The target is a prolyl 4-hydroxylase alpha subunit domain-containing protein from Smittium, possibly one domain of it. The site consists of β-strands and adjoining loops, and the binder is a 114-residue nanobody.

Target sequence: MEEYDGEWPVLNFYGDKSADAVSKSPVLCELAPNQIYTIDNFLTDKQCKDFIKIIETEINRDPEKAQIVPSKKPGYAFRNNYRISYNSTGLASELWHQTGLKKIVSENIKIVGKDPIGLHENIRLYKYSPGQKFGKHYDDHLFNYQGKRTEYTLLIYLNDLEDYISETGTEEATSYPSNPASNKQEKAKNKDLIKKNRSKPSASTPVSSKKSGCGGETVFYSSKPFYQLSVKPKGGMLLLHKHGADCLIHEGRKVAQGIKYVLRSDVLYE

Starting nanobody: QVQLQESGGGLVQAGGSLRLSCAASGSTVEKYLTGWYRQAPGKQREFVAISYSVATIYAGSVKGRFTISRDNAKNTVYLQMNSLEPEDTAVYYCNVRIGSTHYWGQGTQVTVSA

Predicted complex (target, then binder):
């Protein structure tokens, strides 16, 4: 796993002398108990833009390598977004210690017999262009270099999709020439890992014309209790969701307009 | 003191639509989990739709038919109810959740006739 050879954005307020360097007071919202939590305004607009610059720079070094090729194997969810992956214990430590995240998670997100101990060192950076998605799936536990296990997925949305729409409405800035391998992958039979939740088709009867957003929501599906929970990407917002045996089925809905940028790590417990 | 005032209920034929409104004072709908619950005669109160920031939660029985929305400038939350069914007949309550405490409006009756 490669290490990032540049500099990560500065995450503490002492290094940021802008007028908005007033004390951060991250507020945790429990959307679903023991399942789904958010923190609004976890990163500043400047920090988000600095991460986006890294994503664009690193993808453009080799865009074909950065794009995920959808799996042909049965049981794998469709996925075709861009992904850049680096090991950084430094960034993982900064995100955990310099943002108030450690205190919030330790006090509010408890697992019987375990304590949160930090973030996974593998920093994943995602870009979703129009048409890209991540189909319904579950997230499994990961293990860090010390053999410690993750219990929560951590996502940070780096932008509002609305801010990345082309002015002409017809421009697809991330449109790529046809890739023969990519075309082959799109013709492959893909099966969702979530077969037992196919109780009804996605076809909906007459939904009156509604204003479509940009897409790209993270949507969770619960059967007991029966609900659906949708989170629209919002720049600087952190999302935590349980994974492993208790993971809800979820997806990243297709981006219809704009671009979605996401940072991912995971919360370790022991 | 949080105060919630519902409006927009009434009698409607099956297949019809209604829009409920909840005006809040003493707290902001933007800051907290805010939404709608309903209670049919002889049944327990159940959640219908909840909104917080950019997140929405729908009970499975209303997903696709009901839409929650907010106007933060008017400190108001809305429930657009389409394709109404007789089973949707209930008193609908606005709710704001602050910590573990729920604040309720007085309710507005929705009656869906066959």
């Amino acid at each position: 796993m490669e290490e990032y050879d540049g500099e990560w954005p500065v995450l503490n307020f002492y290094g940021d002398k802008s007028a908005d360097a007033v004390s951060k007071s991250p507020v945790l919202c429990e959307l679903a108990p023991n399942q789904i939590y958010t923190i609004d305004n976890f990163l500043t607009d400047k920090q988000c833009k600095d991460f986006i610059k890294i994503i664009e720079t690193e993808i453009n070094r080799d865009p074909e390598k950065a794009q995920i090729v959808p799996s042909k194997k049965p049981g794998y969810a469709f996925r075709n977004n861009y992904r850049i992956s680096y090991n950084s214990t430094g960034l993982a430590s900064e995100l955990w210690h310099q943002t108030g995240l450690k205190k919030i998670v330790s006090e509010n997100i408890k697992i019987v017999g375990k304590d949160p101990i930090g973030l996974h060192e593998n920093i994943r950076l995602y870009k979703y262009s129009p048409g890209q998605k991540f189909g319904k799936h579950y997230d499994d536990h990961l293990f860090n270099y010390q053999g410690k296990r993750t219990e929560y997925t951590l996502l940070i949305y780096l932008n509002d999709l609305e801010d990345y729409i082309s002015e002409t409405g017809t421009e697809e800035a991330t449109s790529y020439p046809s890739n023969p391998a990519s075309n082959k992958q799109e013709k492959a039979k893909n099966k969702d890992l979530i077969k037992k939740n196919r109780s009804k088709p996605s076809a909906s009867t007459p939904v009156s014309s509604k204003k479509s957003g940009c897409g790209g929501e993270t949507v969770f599906y619960s059967s007991k209790p029966f609900y659906q929970l949708s989170v629209k990407p919002k720049g600087g917002m952190l999302l935590l969701h349980k994974h492993g045996a208790d993971c809800l089925i979820h997806e990243g809905r297709k981006v219809a307009q704009g671009i979605k940028y996401v940072l991912r790590s995971d919360v370790l417990y022991e | 003191q949080v105060q919630l005032q519902e409006s927009g209920g009434g009698l409607v034929q099956a297949g019809g639509s209604l829009r409920l409104s909840c005006a809040a004072s003493g707290s902001t709908v933007e800051k907290y989990l805010t939404g709608w619950y309903r209670q049919a005669p002889g049944k327990q109160r159940e959640f219908v739709a909840i909104s917080y920031s950019v997140a929405t939660i729908y009970a499975g029985s209303v997903k696709g038919r009901f839409t929650i929305s907010r106007d933060n400038a008017k400190n108001t939350v809305y429930l657009q109810m389409n394709s109404l069914e007789p089973e949707d007949t209930a008193v609908y309550y606005c709710n704001v959740r602050i910590g573990s405490t729920h604040y309720w409006g007085q309710g507005t009756q929705v009656t869906v006739s066959a």

All structures and outcomes here are computed, and no binding has been measured. Numbering runs sequentially along each chain rather than by an antibody scheme.

In the starting design, which is the first lead, binder V54, T56 and Y58 in CDR2 and framework G60 form backbone hydrogen bonds with target K232, S230, Q228 and F226, respectively, as paired strands do. Binder L33, Y52, A55 and I57 cover a largely nonpolar patch of target C29, L31, Y227 and L229, while binder S53 hydrogen-bonds to target D40 and K234.

The L33F+S53R+T56L candidate's predicted affinity sinks far below that of the current lead. In the lead, L33 rests on target C29, S53 bridges target D40 and K234, and T56 pairs with target S230. The candidate cannot be placed reliably, so contacts do not identify the costly replacement.

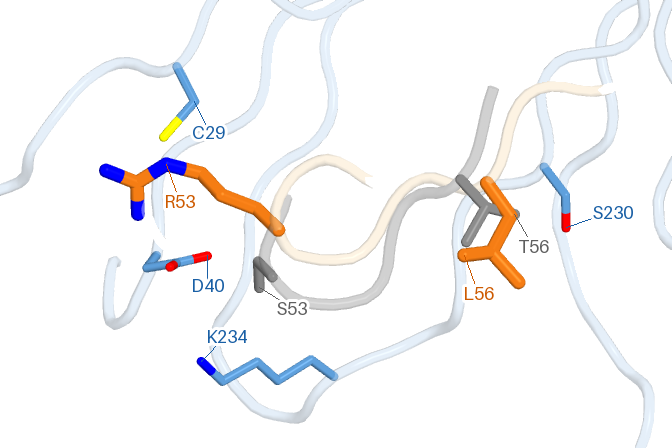
Binder T56L and S53R, with old side chains gray and new ones orange, beside target C29, D40, S230 and K234 in blue. Only one of the repeated predictions is pictured each time, with dashes for its possible hydrogen bonds; some don't hold up in repeat predictions, and the text doesn't count them.

Relative to the current lead, L33R+I57V is predicted to bind far worse. No dependable binding mode emerges. Arginine brings charge where leucine covers target C29, and valine shortens a side chain lying against target L31, Y227 and L229; either could weaken nonpolar packing.

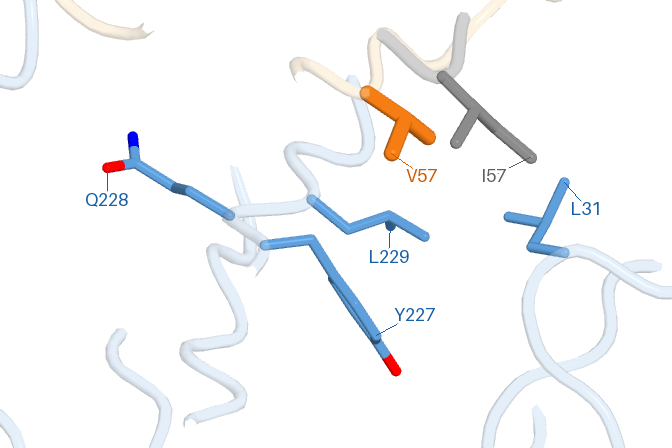
Binder I57V with target L31, Y227, Q228 and L229.

In the L33V+Y52L+S53G candidate, modelled recognition of the target is much poorer than in the current lead. Its position is uncertain. All three side chains shrink, which plausibly uncovers target C29 and L31, and glycine lacks the hydroxyl that reaches target D40 and K234.

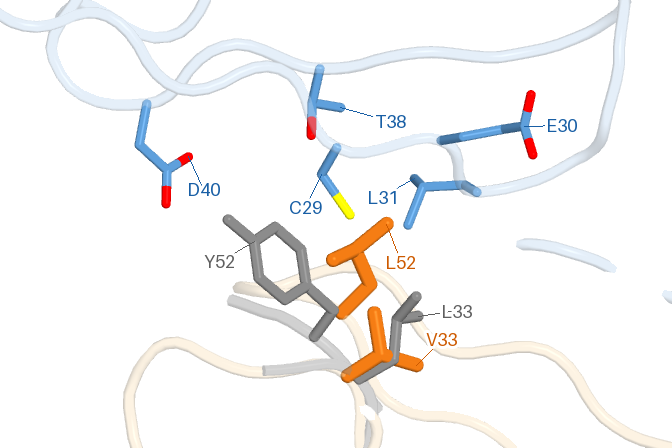
Binder Y52L and L33V, superposed on the earlier pose, near target C29, E30 and L31.

The S53F+V54W+A59D candidate's computed affinity falls far below the current lead's. No credible complex is obtained. Aromatic rings may be too bulky where S53 meets target D40 and V54 fits against target K232, K234 and M237. Binder A59 only grazes target F226, but its new charge could also matter.

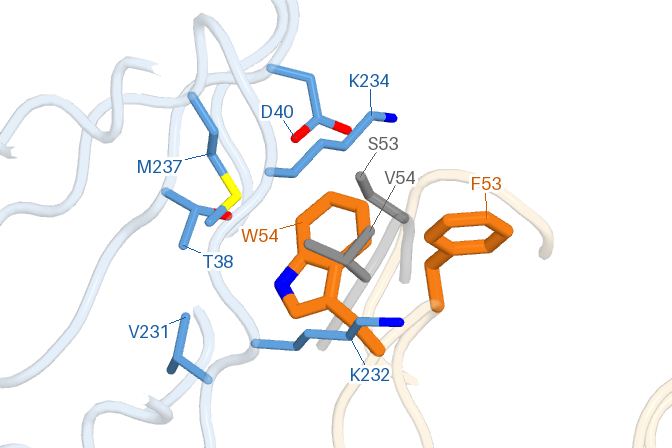
Binder V54W and S53F with target D40, K232, K234 and M237.

Relative to the current lead, Y58H+R97N is expected to bind much more weakly. The candidate has no reliable placement, which the old contacts do not explain: Y58 holds target Q228 through its backbone, and R97 in CDR3 merely brushes target E30.

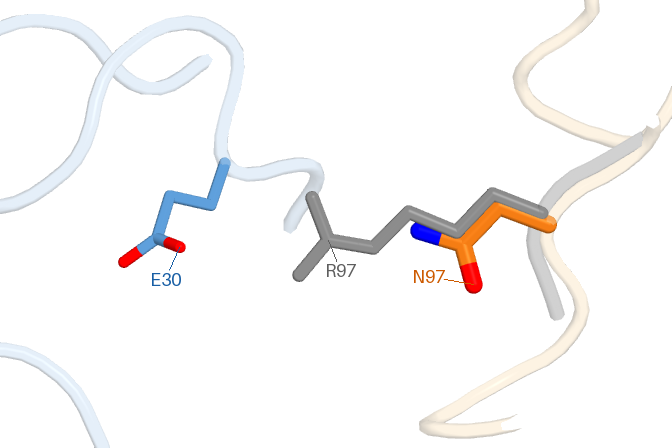
Binder R97N, superposed on the earlier pose, beside target E30.

In the S53D+A55V+R97K candidate, predicted recognition is far poorer than in the current lead. The binding mode is unresolved. Aspartate may repel target D40, the serine's partner, and valine may crowd target L31, where alanine fits. Lysine preserves the positive charge near target E30.

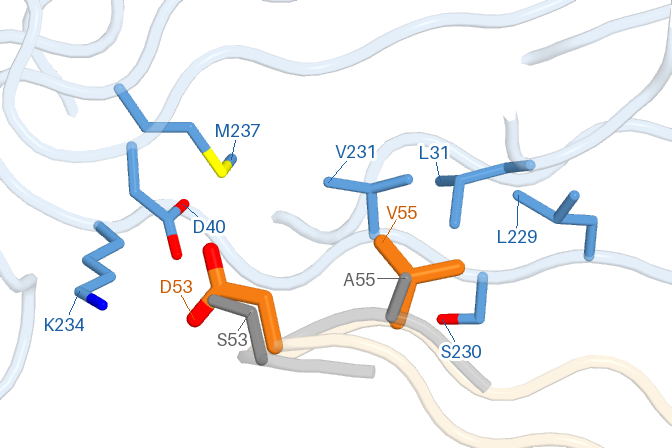
Binder A55V and S53D, superposed on the earlier pose, with target L31, D40 and K234.

The Y52H+V54A+I98M candidate's predicted affinity rises above that of the current lead, and all three replacements are carried forward. H52 keeps tyrosine's contact with target C29 but gives up L31. A54 retains valine's backbone bond to target K232 and its packing with K232, K234 and M237, suggesting that a methyl group suffices. CDR3 position 98 makes no persistent contact before or after. No new interaction accounts for the gain.

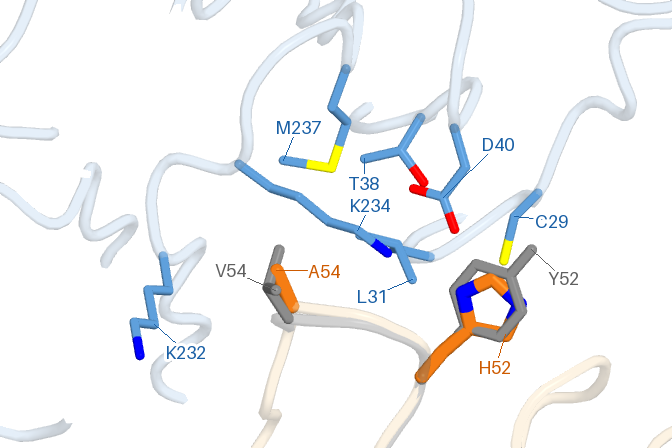
Binder V54A and Y52H with target C29, L31, K232, K234 and M237.

Relative to the current lead, A54Q+I57Y+Y58N is predicted to bind worse. All three positions keep their contacts, and Y57 adds a hydrogen bond to the backbone of target L31. Elsewhere, however, binder L33 leaves target C29, binder S53 releases target K234, and framework K63 stops packing against target Q228. The larger residues at 54 and 57 may fit at their neighbours' expense.

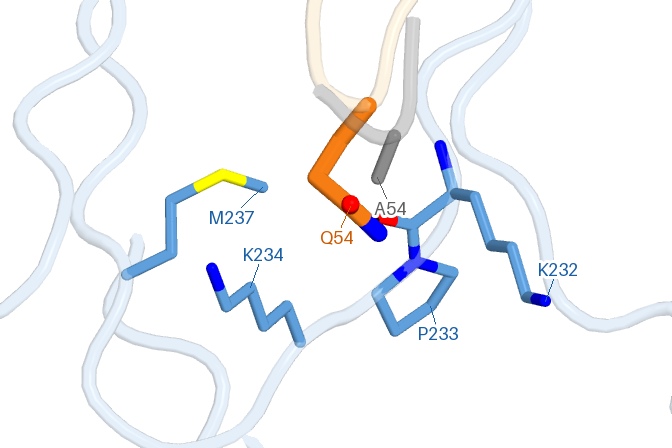
Binder A54Q with target K232, P233, K234 and M237.

In the A55L+Y58A candidate, computed recognition is much poorer than in the current lead. Its orientation cannot be trusted. Leucine may overfill the space beside target L31, while alanine strips the ring from the residue paired with target Q228, possibly loosening that strand.

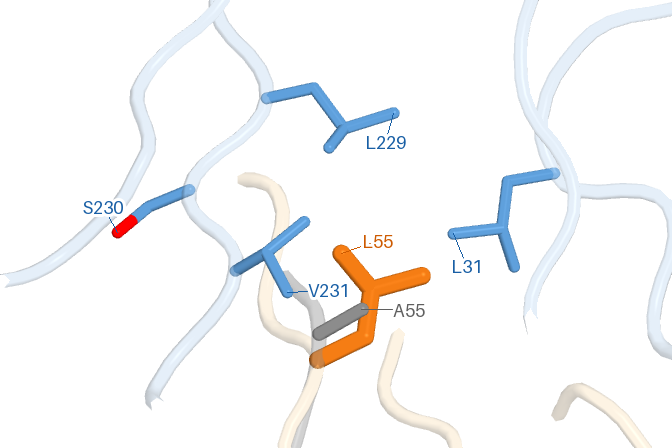
Binder A55L with target L31, L229, S230 and V231.

The T28I+A55S candidate's expected affinity drops far below the current lead's. Position 28 in CDR1 has no lasting target contact in either form, and S55 lies against target L31 as alanine does. Burying a hydroxyl beside leucine may be costly, although the contacts leave so large a loss unexplained.

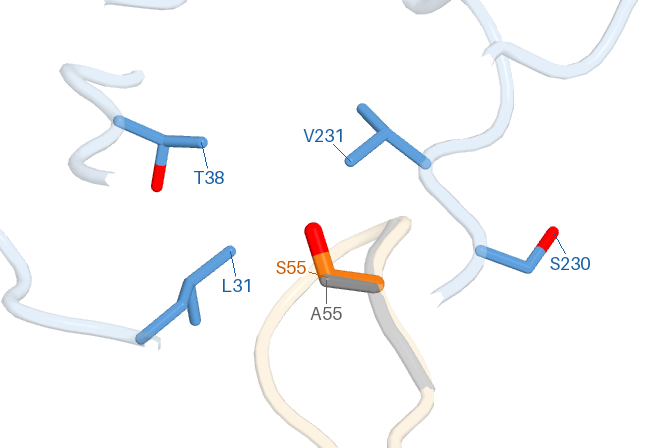
Binder A55S with target L31, T38, S230 and V231.

Relative to the current lead, L33K+H52Y is modelled to bind far worse. K33 trades packing against target C29 for a hydrogen bond to the backbone of target E30, and Y52 regains target L31. Meanwhile, binder S53 and A54 lose target K234, and binder I57 loses target L31. Since tyrosine is compatible with those contacts in the starting design, lysine is the likelier cause.

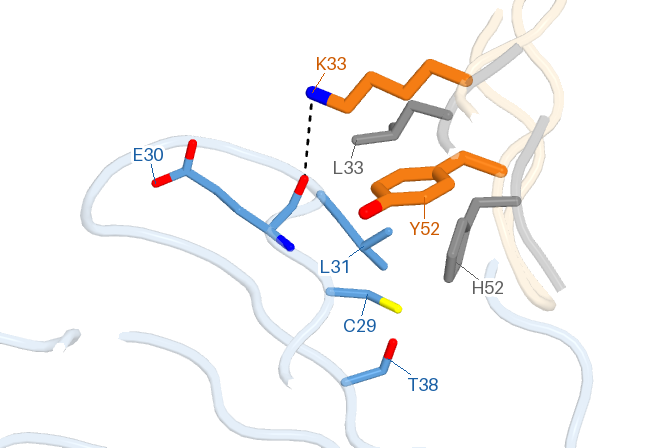
Binder H52Y and L33K with target C29, E30, L31 and T38.

In the T56L+R97K candidate, predicted recognition is improved over the current lead, and both replacements are kept. L56 maintains the backbone bond to target S230, and K97, like arginine, only skims target E30, so these contacts do not explain the gain. Each replacement appears earlier in a much poorer candidate, showing how companions can obscure an effect. In this new lead, S53 bonds to target D40 alone.

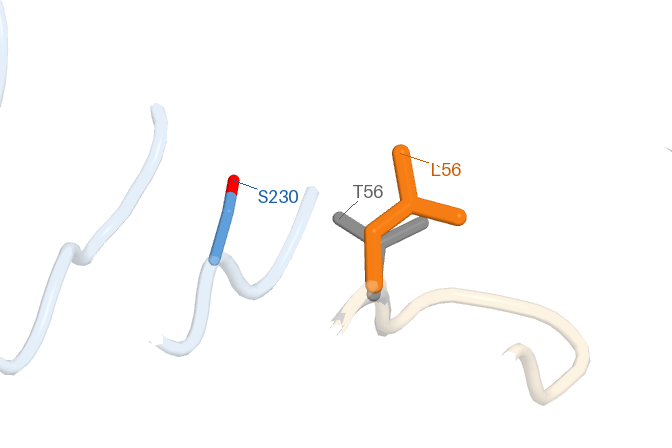
Binder T56L beside target S230.

The S53Y+L56F+Y58N candidate's predicted affinity sinks far below the current lead's. The backbone bonds to target S230 and Q228 survive, but Y53 loses the bond to target D40 and finds no stable partner. The nanobody shifts, and its K63 no longer lies against target Q228. Strand pairing alone thus appears insufficient.

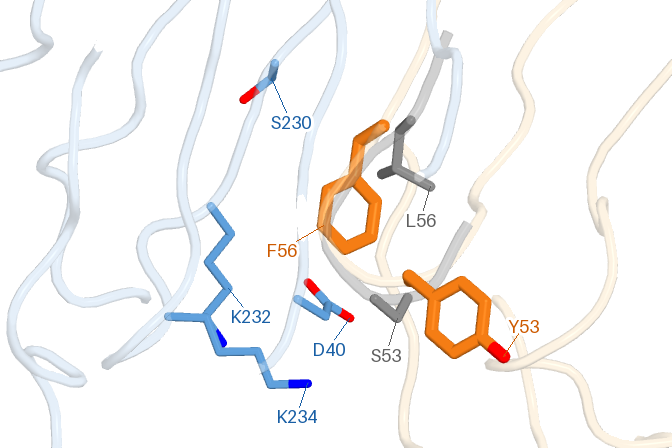
Binder L56F and S53Y with target D40, S230, K232 and K234.

Relative to the current lead, S53R+A54V+L56T is computed to bind far worse. R53 exchanges serine's hydrogen bond for a salt bridge to target D40, but brings positive charge close to target K234, which may cancel the benefit. V54 and T56 keep the existing contacts, yet each undoes part of an earlier improvement, so arginine cannot be blamed alone.

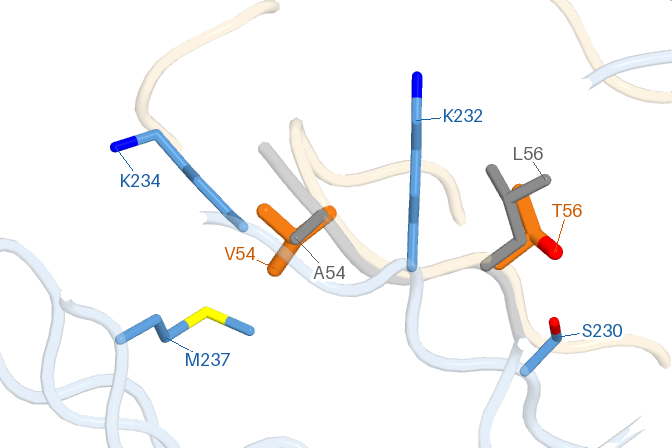
Binder A54V and L56T with target S230, K232, K234 and M237.

The best design overall is Y52H+V54A+T56L+R97K+I98M. It is predicted to bind far better than the starting nanobody, through a confidently modelled interface.

Final nanobody: QVQLQESGGGLVQAGGSLRLSCAASGSTVEKYLTGWYRQAPGKQREFVAISHSAALIYAGSVKGRFTISRDNAKNTVYLQMNSLEPEDTAVYYCNVKMGSTHYWGQGTQVTVSA

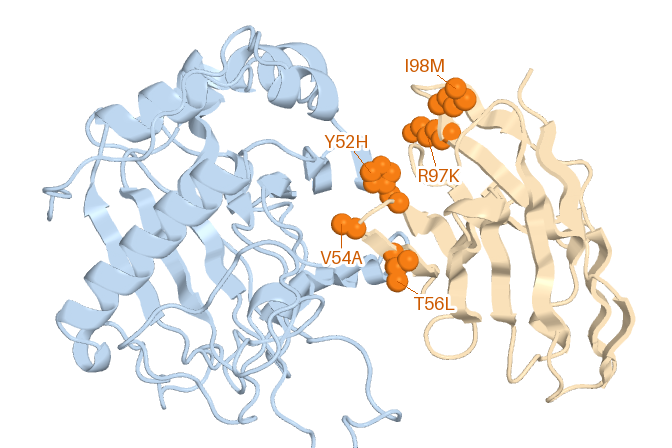
The final complex, with the target pale blue, the binder pale orange and side chains that differ from the start as orange spheres.

The predictions favor a binder whose positions 54, 56, 58 and 60 pair through the backbone with target K232, S230, Q228 and F226. Around this strand, they favor mostly nonpolar packing: L33 and H52 on target C29, A55 on target L31, I57 on target L31 and L229, and framework F47 and K63 on target Y227 and Q228. Positions 53 to 55 do best small, with serine bonding to target D40, alanine against target K234 and M237, and another alanine following. Leucine at 56 and tyrosine at 58 complete the preferred strand.

The predictions disfavor candidates with charge or altered size at 33, loss of serine at 53, large residues at 54, larger or polar residues at 55, or replacement of I57 or Y58. Because every replacement is tested in combination, these preferences remain inferences. At this site, the models favor preserving close packing and the small polar contact with target D40 over adding a hydrogen bond or salt bridge that disturbs them.